Researcher: An aspartate in a surface loop marks this site on an immunoglobulin domain-containing protein from Oreochromis. The binder is an 81-residue minibinder with three helices.

Target: MVNLTVTGGSVILQSPVLPVMEGDDVTLLCKTKTTPSNLPAAFYKDGSLIRKQPTGHMTIQHVSRSDEGLYKCDISGHGESPSSWITVTEKPTTTASPTTTALFTFTSLSTTTAPTPGCPP

Starting binder: SNLNFGSKMSEAEFQLMFEGRAERYGTPEALAEHWRRNARIEAKDLESPEDRKELLKFKEKQLERMLKLWEERERLKALNQ

The two are predicted to dock like this:
Amino acid sequence: MVNLTVTGGSVILQSPVLPVMEGDDVTLLCKTKTTPSNLPAAFYKDGSLIRKQPTGHMTIQHVSRSDEGLYKCDISGHGESPSSWITVTEKPTTTASPTTTALFTFTSLSTTTAPTPGCPP
Amino acid sequence: SNLNFGSKMSEAEFQLMFEGRAERYGTPEALAEHWRRNARIEAKDLESPEDRKELLKFKEKQLERMLKLWEERERLKALNQ
């Protein structure tokens, strides 16, 4: 029997990288790189335990602005994930406003970051 | 109860939490309104009155700490004008 003393299983929280629209469902998955998914996981929001899930994932149905925050998870014996921020944006209410939609597009196109070594401007 | 409020949150993580909320809500009054409203929503999901009380107490302490951080930022902004 091989004695595995390696702690190479980094804990990963898979969460949305883009802002989530209010009313959508969001699934968070807590896993390790070195073991199959479905390990029991604890999920935290803003430092408070919000759910322990034996399946390693949790779904937030019909997200609201109250669901935005700083999330992380842990798997016993494997450690904690890095923290991830989830942003929830508001839906247009009753009628679509063309002006509101246009403003959304403008704010997502910031490309003024410093160049990387392999990618000239 | 089996719930463990106030898991370790590093100082860096708390700062990130505060900065995200400050950016999102823009004023300390709006942040406090949001925070207290959310704390009540989260507490309603708990069946135990003892757990509800502990969650609300924990969340209020977090708010007090964030409002102090906001005050410090406002002082620094005033000095830098």
């Amino acid at each position: 029997m091989v004695n595995l003393t390696v702690t190479g299983g980094s804990v990963i929280l898979q969460s949305p990288v883009l802002p989530v629209m209010e009313g959508d469902d969001v699934t968070l998955l807590c896993k390790t790189k070195t073991t199959p998914s479905n390990l029991p996981a604890a999920f935290y929001k803003d430092g408070s335990l919000i759910r322990k899930q034996p399946t390693g994932h949790m779904t937030i149905q019909h997200v609201s602005r109250s669901d935005e925050g700083l999330y992380k998870c842990d798997i016993s014996g494997h450690g904690e994930s890095p923290s991830s921020w989830i942003t929830v944006t508001e839906k247009p209410t009753t009628t679509a406003s063309p002006t509101t939609t246009a403003l959304f597009t403008f704010t997502s196109l910031s490309t003024t970051t410093a160049p990387t070594p392999g990618c000239p401007p | 109860s089996n719930l463990n409020f106030g898991s370790k949150m590093s100082e860096a993580e708390f700062q990130l939490m505060f900065e995200g909320r400050a950016e999102r809500y823009g004023t300390p009054e709006a942040l406090a309104e949001h925070w207290r409203r959310n704390a009540r929503i989260e507490a309603k999901d708990l069946e135990s009155p003892e757990d509800r009380k502990e969650l609300l107490k924990f969340k209020e302490k977090q708010l007090e700490r964030m409002l102090k951080l906001w005050e410090e930022r406002e002082r620094l902004k005033a000095l830098n004008q």

How do they meet?

Modeller: That aspartate, target D46, forms a salt bridge with binder R21 and touches binder M17 and W35. Nearby, the target offers charged K45, R65, E68 and K72, and hydrophobic L70 and W85. Every structure and binding effect here is a computed guess, presumably reasonable, but never measured.

Researcher: Is K8G/Y25W in the binder harmful or helpful?

Modeller: Harmful, the predictions suggest. Loop residue K8 had a backbone hydrogen bond to target K72, and Y25 in the first helix had a hydrogen bond to target E68. The variant has no reliable placement. Glycine may loosen the loop, or tryptophan may fit poorly. We keep the starting design as the current lead.

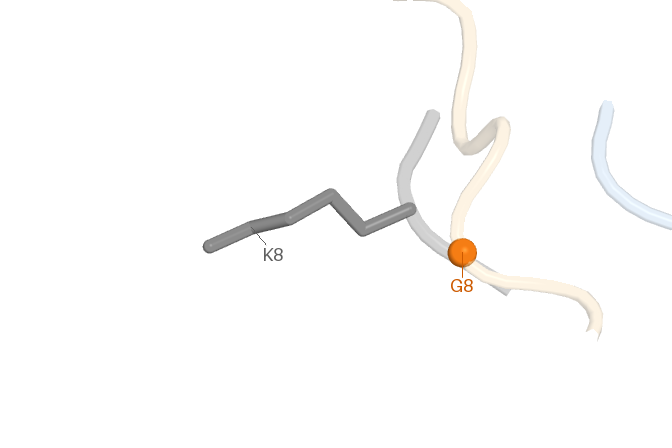
K8G, with no target residue near enough to draw; close-ups show old side chains in gray, new ones in orange and target residues in blue. Throughout, dashed lines are the polar contacts of just the one model drawn; the description keeps to bonds found in a majority of the models.

Researcher: Should I expect F5L/R21Y to change binding?

Modeller: Yes, it is predicted to be far better. R21, in the first helix, paired with target D46 but sat near the like charge of K45. Tyrosine hydrogen-bonds to D46, keeps the bond to the E68 backbone and lies against G69 and W85. A neutral ring plausibly suits that mixed surface, though loop residue L5, now grazing target G47 and L49, may contribute. Both replacements enter the current lead.

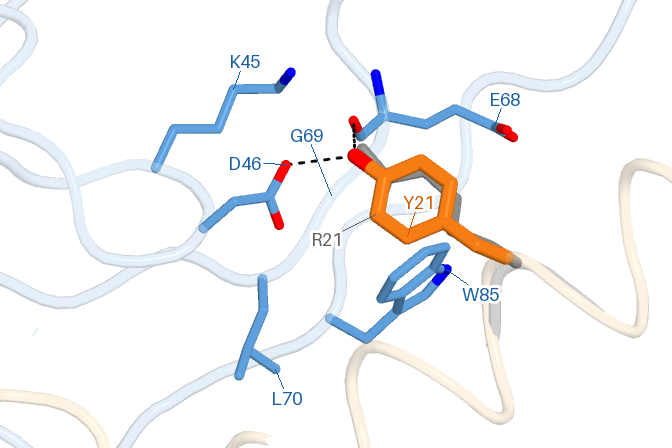
R21Y among target K45, D46, E68, G69 and W85.

Researcher: Is L3F/E13N/R24Q better, worse or a tie?

Modeller: Worse, as modelled. Loop position 3 makes no lasting contact either way. In the first helix, N13 keeps a hydrogen bond to target S83 but gives up the salt bridge to K72, while Q24 gives up the one to E68. Binder K8 also loses its bond to K72. The blame cannot be divided.

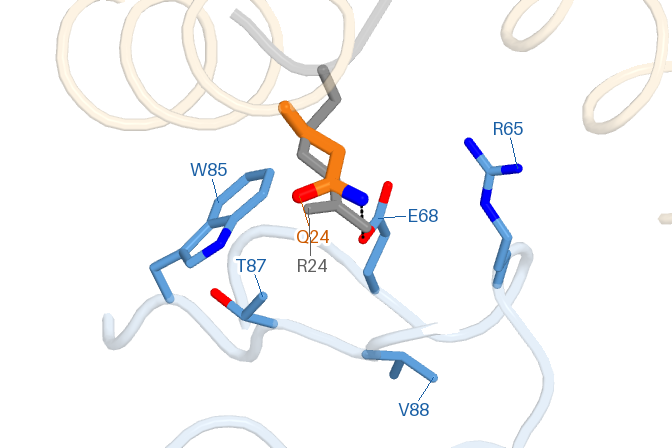
R24Q near target R65, E68 and W85.

Researcher: How does S1A/E42D compare with the current lead?

Modeller: It probably underperforms. Position 1 stays clear of the target. E42, in the second helix, brushed target K45 and S48, and the shorter aspartate no longer does. So small a contact change explains little.

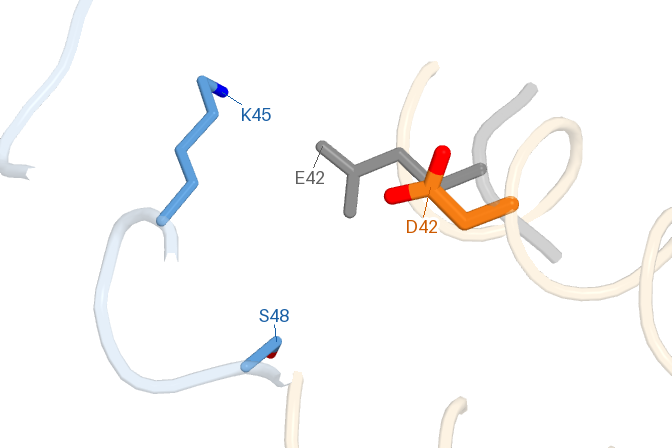
E42D near target K45 and S48.

Researcher: Does K59R hurt binding?

Modeller: No, it is predicted to help. Lysine in the third helix only skimmed target D46 and S48, whereas arginine hydrogen-bonds to the D46 backbone. Its longer reach and broad hydrogen-bonding tip likely suit that loop. Although binder H34 loses touch with target S66, R59 joins the current lead.

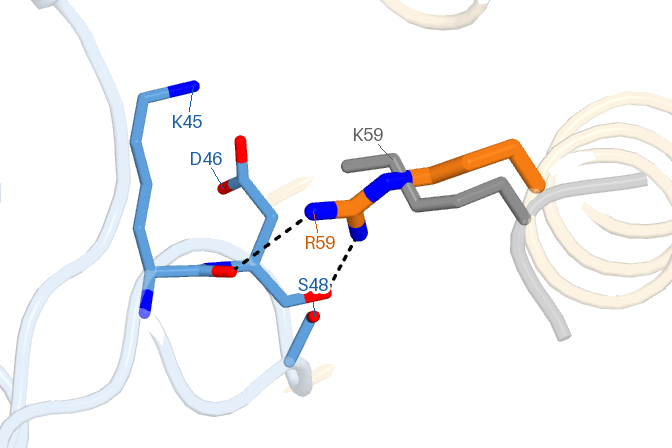
K59R beside target K45, D46 and S48.

Researcher: How would you rate M17R/R24Y?

Modeller: Most likely very harmful. M17 rested against target D46 and L70, while R24 formed a salt bridge with E68 and a hydrogen bond to the V88 backbone. With both first-helix residues replaced, no dependable complex emerges, and either could be responsible.

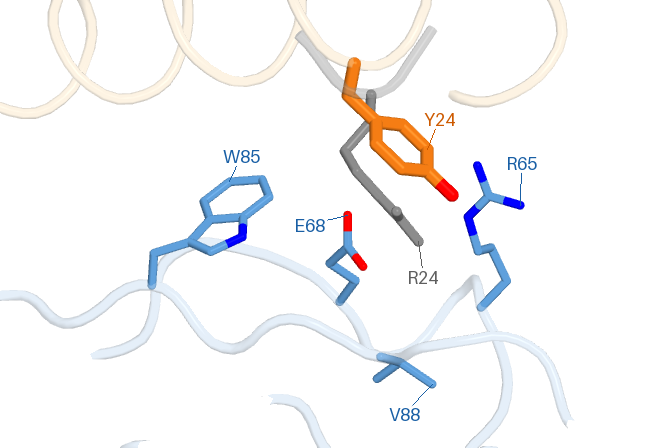
R24Y overlaid on the earlier pose, with target R65, E68, W85 and V88.

Researcher: Does L5R/Y21Q help or harm?

Modeller: It harms predicted binding greatly. R5 loses leucine's contact with target S48. Q21 still touches W85, but tyrosine's hydrogen bonds to D46 and the E68 backbone vanish, as does its contact with G69. Glutamine probably cannot fill the ring's place, though this round does not separate the replacements.

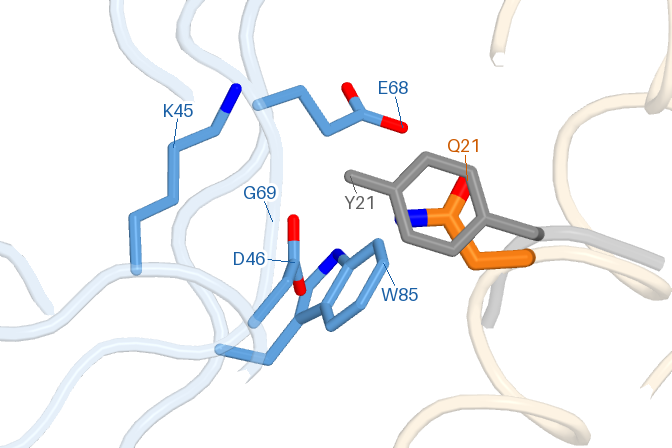
Y21Q among target D46, E68, G69 and W85.

Researcher: Would R24Y alone leave binding intact?

Modeller: No, expect it to be far worse. Tyrosine lies against target R65 and hydrogen-bonds to it, but arginine's links to E68 and V88 disappear. Removing the like charge beside R65 is evidently not enough, and a rigid ring may be awkward here.

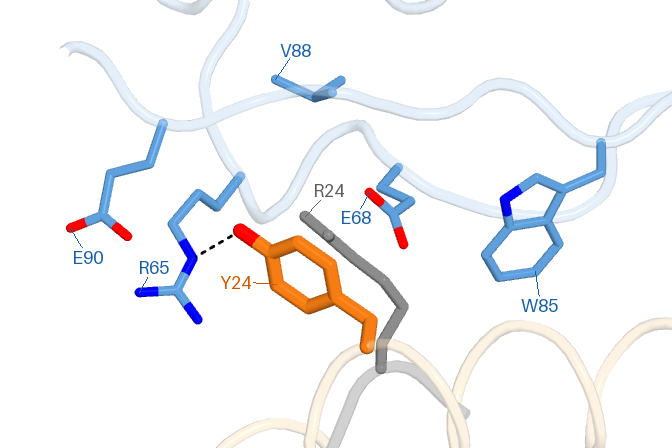
R24Y beside target R65, E68 and V88.

Researcher: Better, worse or a tie for G6L?

Modeller: A predicted tie. Glycine had no lasting contact, and leucine merely brushes target G47 and S48. Its loop neighbours gain backbone hydrogen bonds, binder L5 with target L49 and binder S7 with target G47, yet these bring no clear benefit. The current lead keeps glycine.

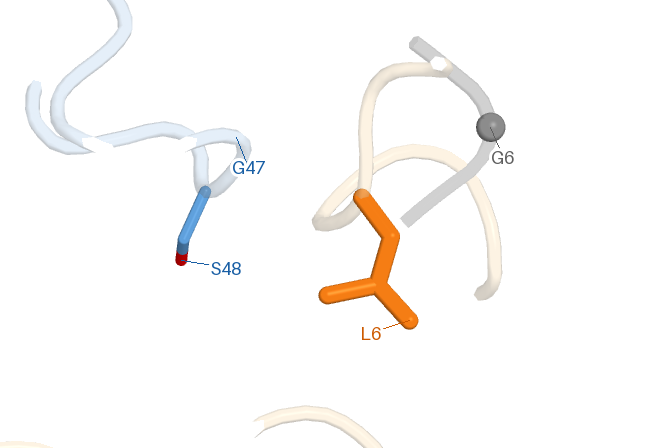
G6L near target G47 and S48, with the old binder overlaid on the new pose.

Researcher: How does Y21F/F58L/R59E measure up?

Modeller: It probably falls far below the current lead, with no trustworthy pose. F21 lacks the hydroxyl for hydrogen bonding to target D46. In the third helix, L58 replaces a ring that lay against G47, and E59 puts negative charge where arginine bonded to the D46 backbone. That could repel the aspartate, but none of these effects is isolated.

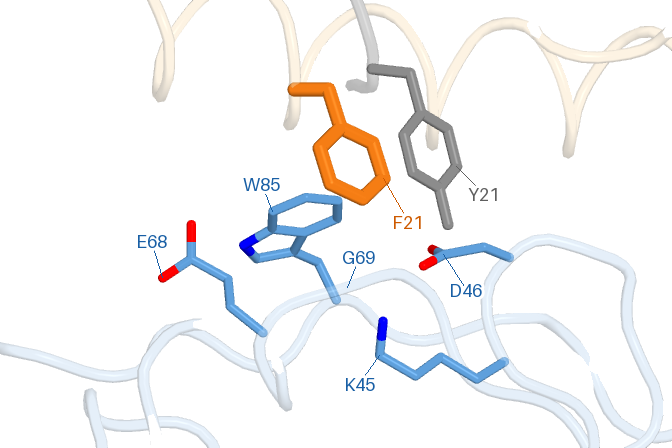
Y21F among target D46, E68, G69 and W85.

Researcher: Does G6L/L16E/R24A hurt?

Modeller: No, predicted binding improves. L6 comes with the same neighbouring backbone bonds as before. E16, in the first helix, reaches target L70, which leucine did not. A24 gives up the E68 salt bridge but sheds the like charge beside R65, and its backbone hydrogen-bonds to that arginine. Perhaps a small residue allows a closer approach than tyrosine did. G6L alone tied, so the gain seems to involve the other replacements. All three enter the current lead.

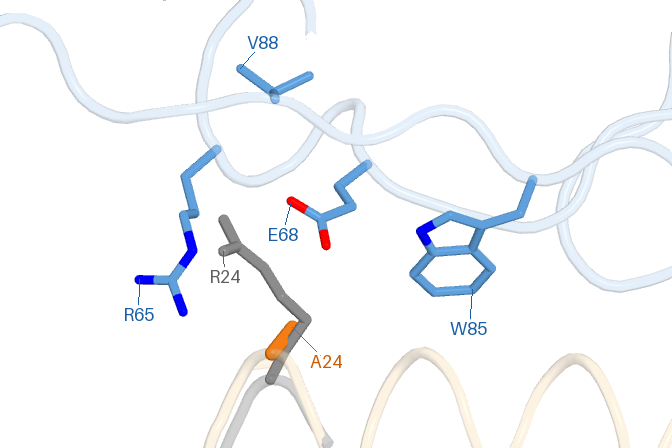
R24A beside target R65, E68 and V88.

Researcher: What is your rating of L55F?

Modeller: Harmful, most likely. Both side chains at this third-helix position only graze target S48. Binder R59 gains a hydrogen bond to S48, but binder F58 leaves G47. The larger ring may disturb its neighbours without adding useful contact.

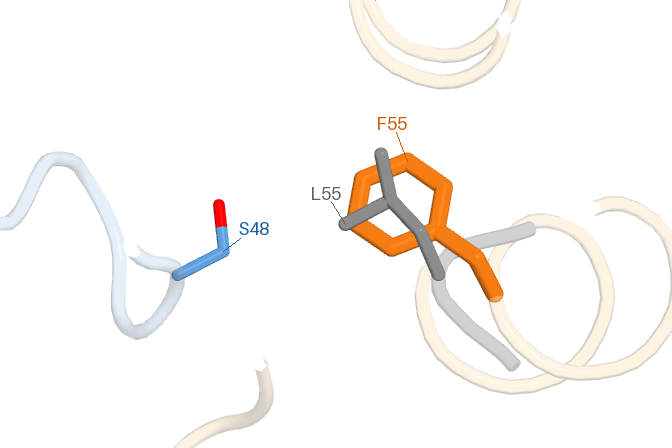
L55F near target S48.

Researcher: Is E13W helpful or harmful?

Modeller: Very harmful, going by the prediction. Tryptophan lies against target G47, L70 and K72, replacing glutamate's salt bridge to K72 and hydrogen bond to S83. Farther off, binder A24 and H34 lose their contacts with target R65 and S66 while other bonds form. The bulky ring seems to shift the whole fit.

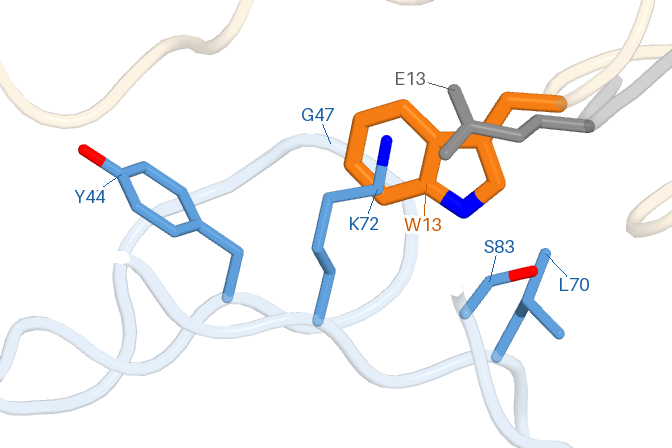
E13W among target G47, L70, K72 and S83.

Researcher: Should E16Q change binding?

Modeller: It should leave predicted binding about intact. Glutamine rests against target L70 just as glutamate does, so the negative charge appears unnecessary. The current lead keeps E16.

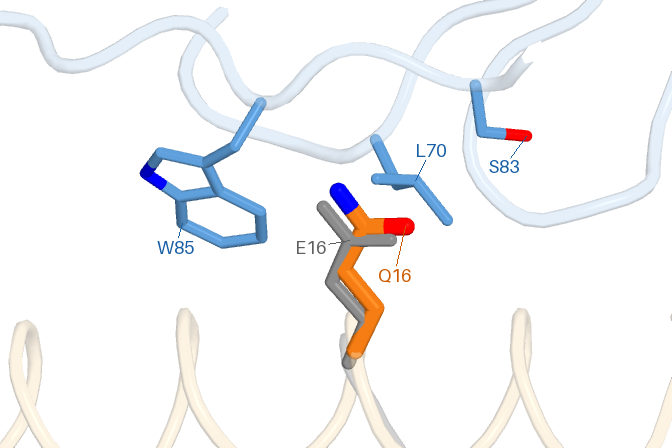
E16Q beside target L70, S83 and W85.

Researcher: Would you call E13P better, worse or a tie?

Modeller: A tie, as computed. Proline only skims target L70 and S83, the K72 salt bridge is gone, and binder R59 loses a hydrogen bond to the target's K45 backbone. Helices often tolerate proline near their start. Glutamate's bonds therefore look dispensable, which points to bulk as tryptophan's problem. E13 stays.

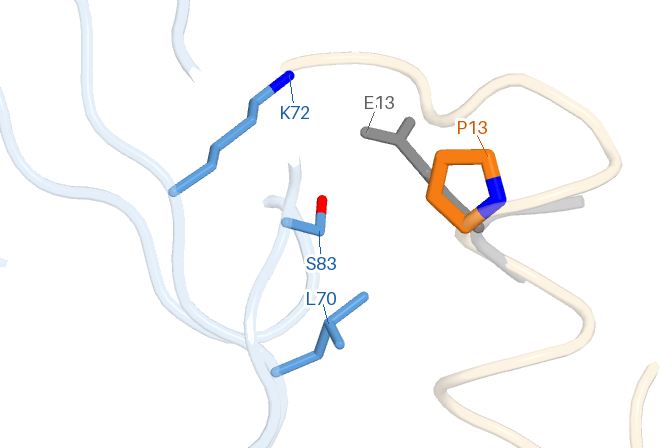
E13P near target L70, K72 and S83.

Researcher: Where does F58E stand against the current lead?

Modeller: It probably matches it. Glutamate loses the ring's contact with target G47, while binder R59 gains a hydrogen bond to S48. Either those offset each other or the ring contributes little. F58 stays.

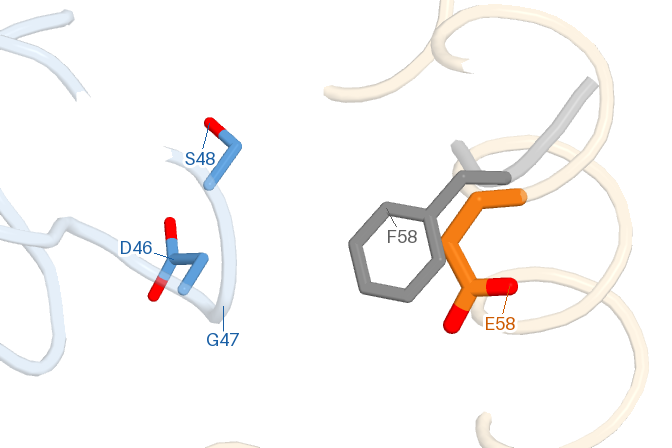
F58E near target D46, G47 and S48.

Researcher: Is binding hurt by M17F?

Modeller: Yes, severely in the prediction. Methionine fitted against target D46 and L70, but with phenylalanine the binder finds no convincing position. Both are hydrophobic, so this spot seems to need methionine's slim, flexible shape, which would also fit the poor showing of the variant carrying arginine here.

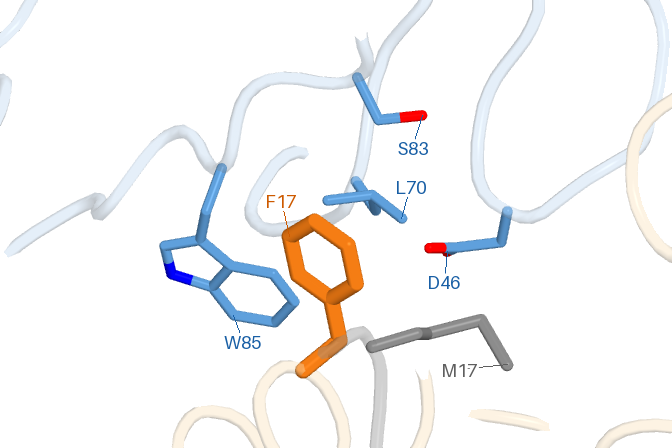
M17F overlaid on the earlier pose, with target D46, L70, S83 and W85.

Researcher: How do you rate N38K/F58I/R59Y?

Modeller: Strongly harmful, most likely. N38, in the second helix, brushed target K45 and S66, and lysine instead forms a salt bridge with D46. I58 leaves G47, and Y59 only grazes S48, losing arginine's bonds to the K45 and D46 backbones. Binder Q62 loses its bond to the D46 backbone too. Since losing the G47 contact was tolerated before, I suspect Y59 or K38 more than I58.

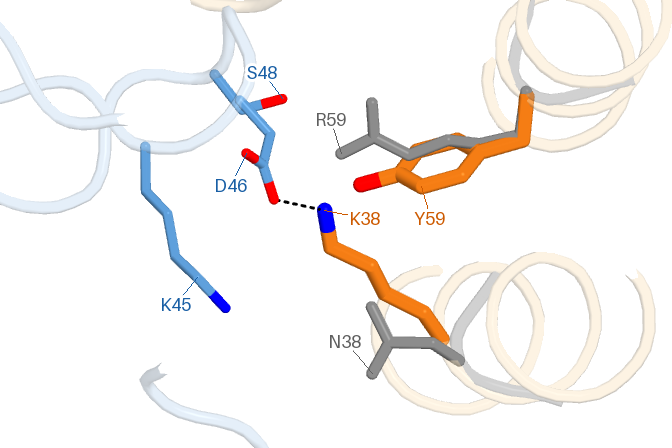
R59Y and N38K near target K45, D46 and S48, with the old binder overlaid on the new pose.

Researcher: Harmful or helpful: L3E/M17H/R59Y?

Modeller: Very harmful, the model suggests, and it yields no credible arrangement. L3 had no stable contact to lose. H17 puts a polar ring where methionine met target D46 and L70, and Y59 again removes the arginine that held the K45 and D46 backbones. Either is a plausible cause.

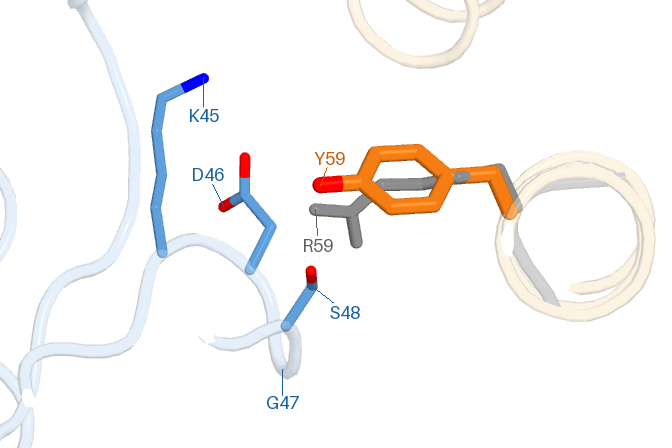
R59Y overlaid on the earlier pose, with target K45, D46, G47 and S48.

Researcher: Which design comes out best overall?

Modeller: The one carrying F5L/G6L/L16E/Y21 in place of the original residues, together with R24A/K59R; position 21 is the R21Y replacement. It is predicted to bind far better than the start, with a confidently modelled interface.

Its sequence: SNLNLLSKMSEAEFQEMFEGYAEAYGTPEALAEHWRRNARIEAKDLESPEDRKELLKFREKQLERMLKLWEERERLKALNQ

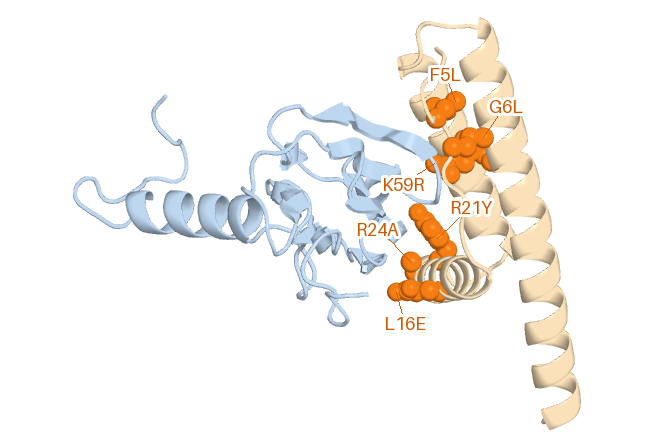
The final complex, with the target in pale blue, the binder in pale orange and side chains that differ from the start as orange spheres.

Researcher: What does this target want from a binder?

Modeller: The predictions favor surrounding target D46 and its loop. Binder position 17 suits a slim, flexible methionine against D46 and L70. Position 59 suits arginine, which bonds to the loop's backbone alongside Q62. At 21 they favor tyrosine, bonding to D46 and the E68 backbone while covering G69 and W85, though it was never changed alone.

Around that core, the best design has a small alanine at 24 near target R65, glutamate at 16 against L70, where glutamine does as well, and an early loop that pairs its backbone with target G47 and L49. The salt bridge at 13 and the ring at 58 appear optional.

The predictions argue against phenylalanine at 17 or 55, tryptophan at 13 and tyrosine at 24, and every variant giving up Y21 or R59 fares far worse. Fit around the D46 loop seems to matter more than added bulk or extra salt bridges.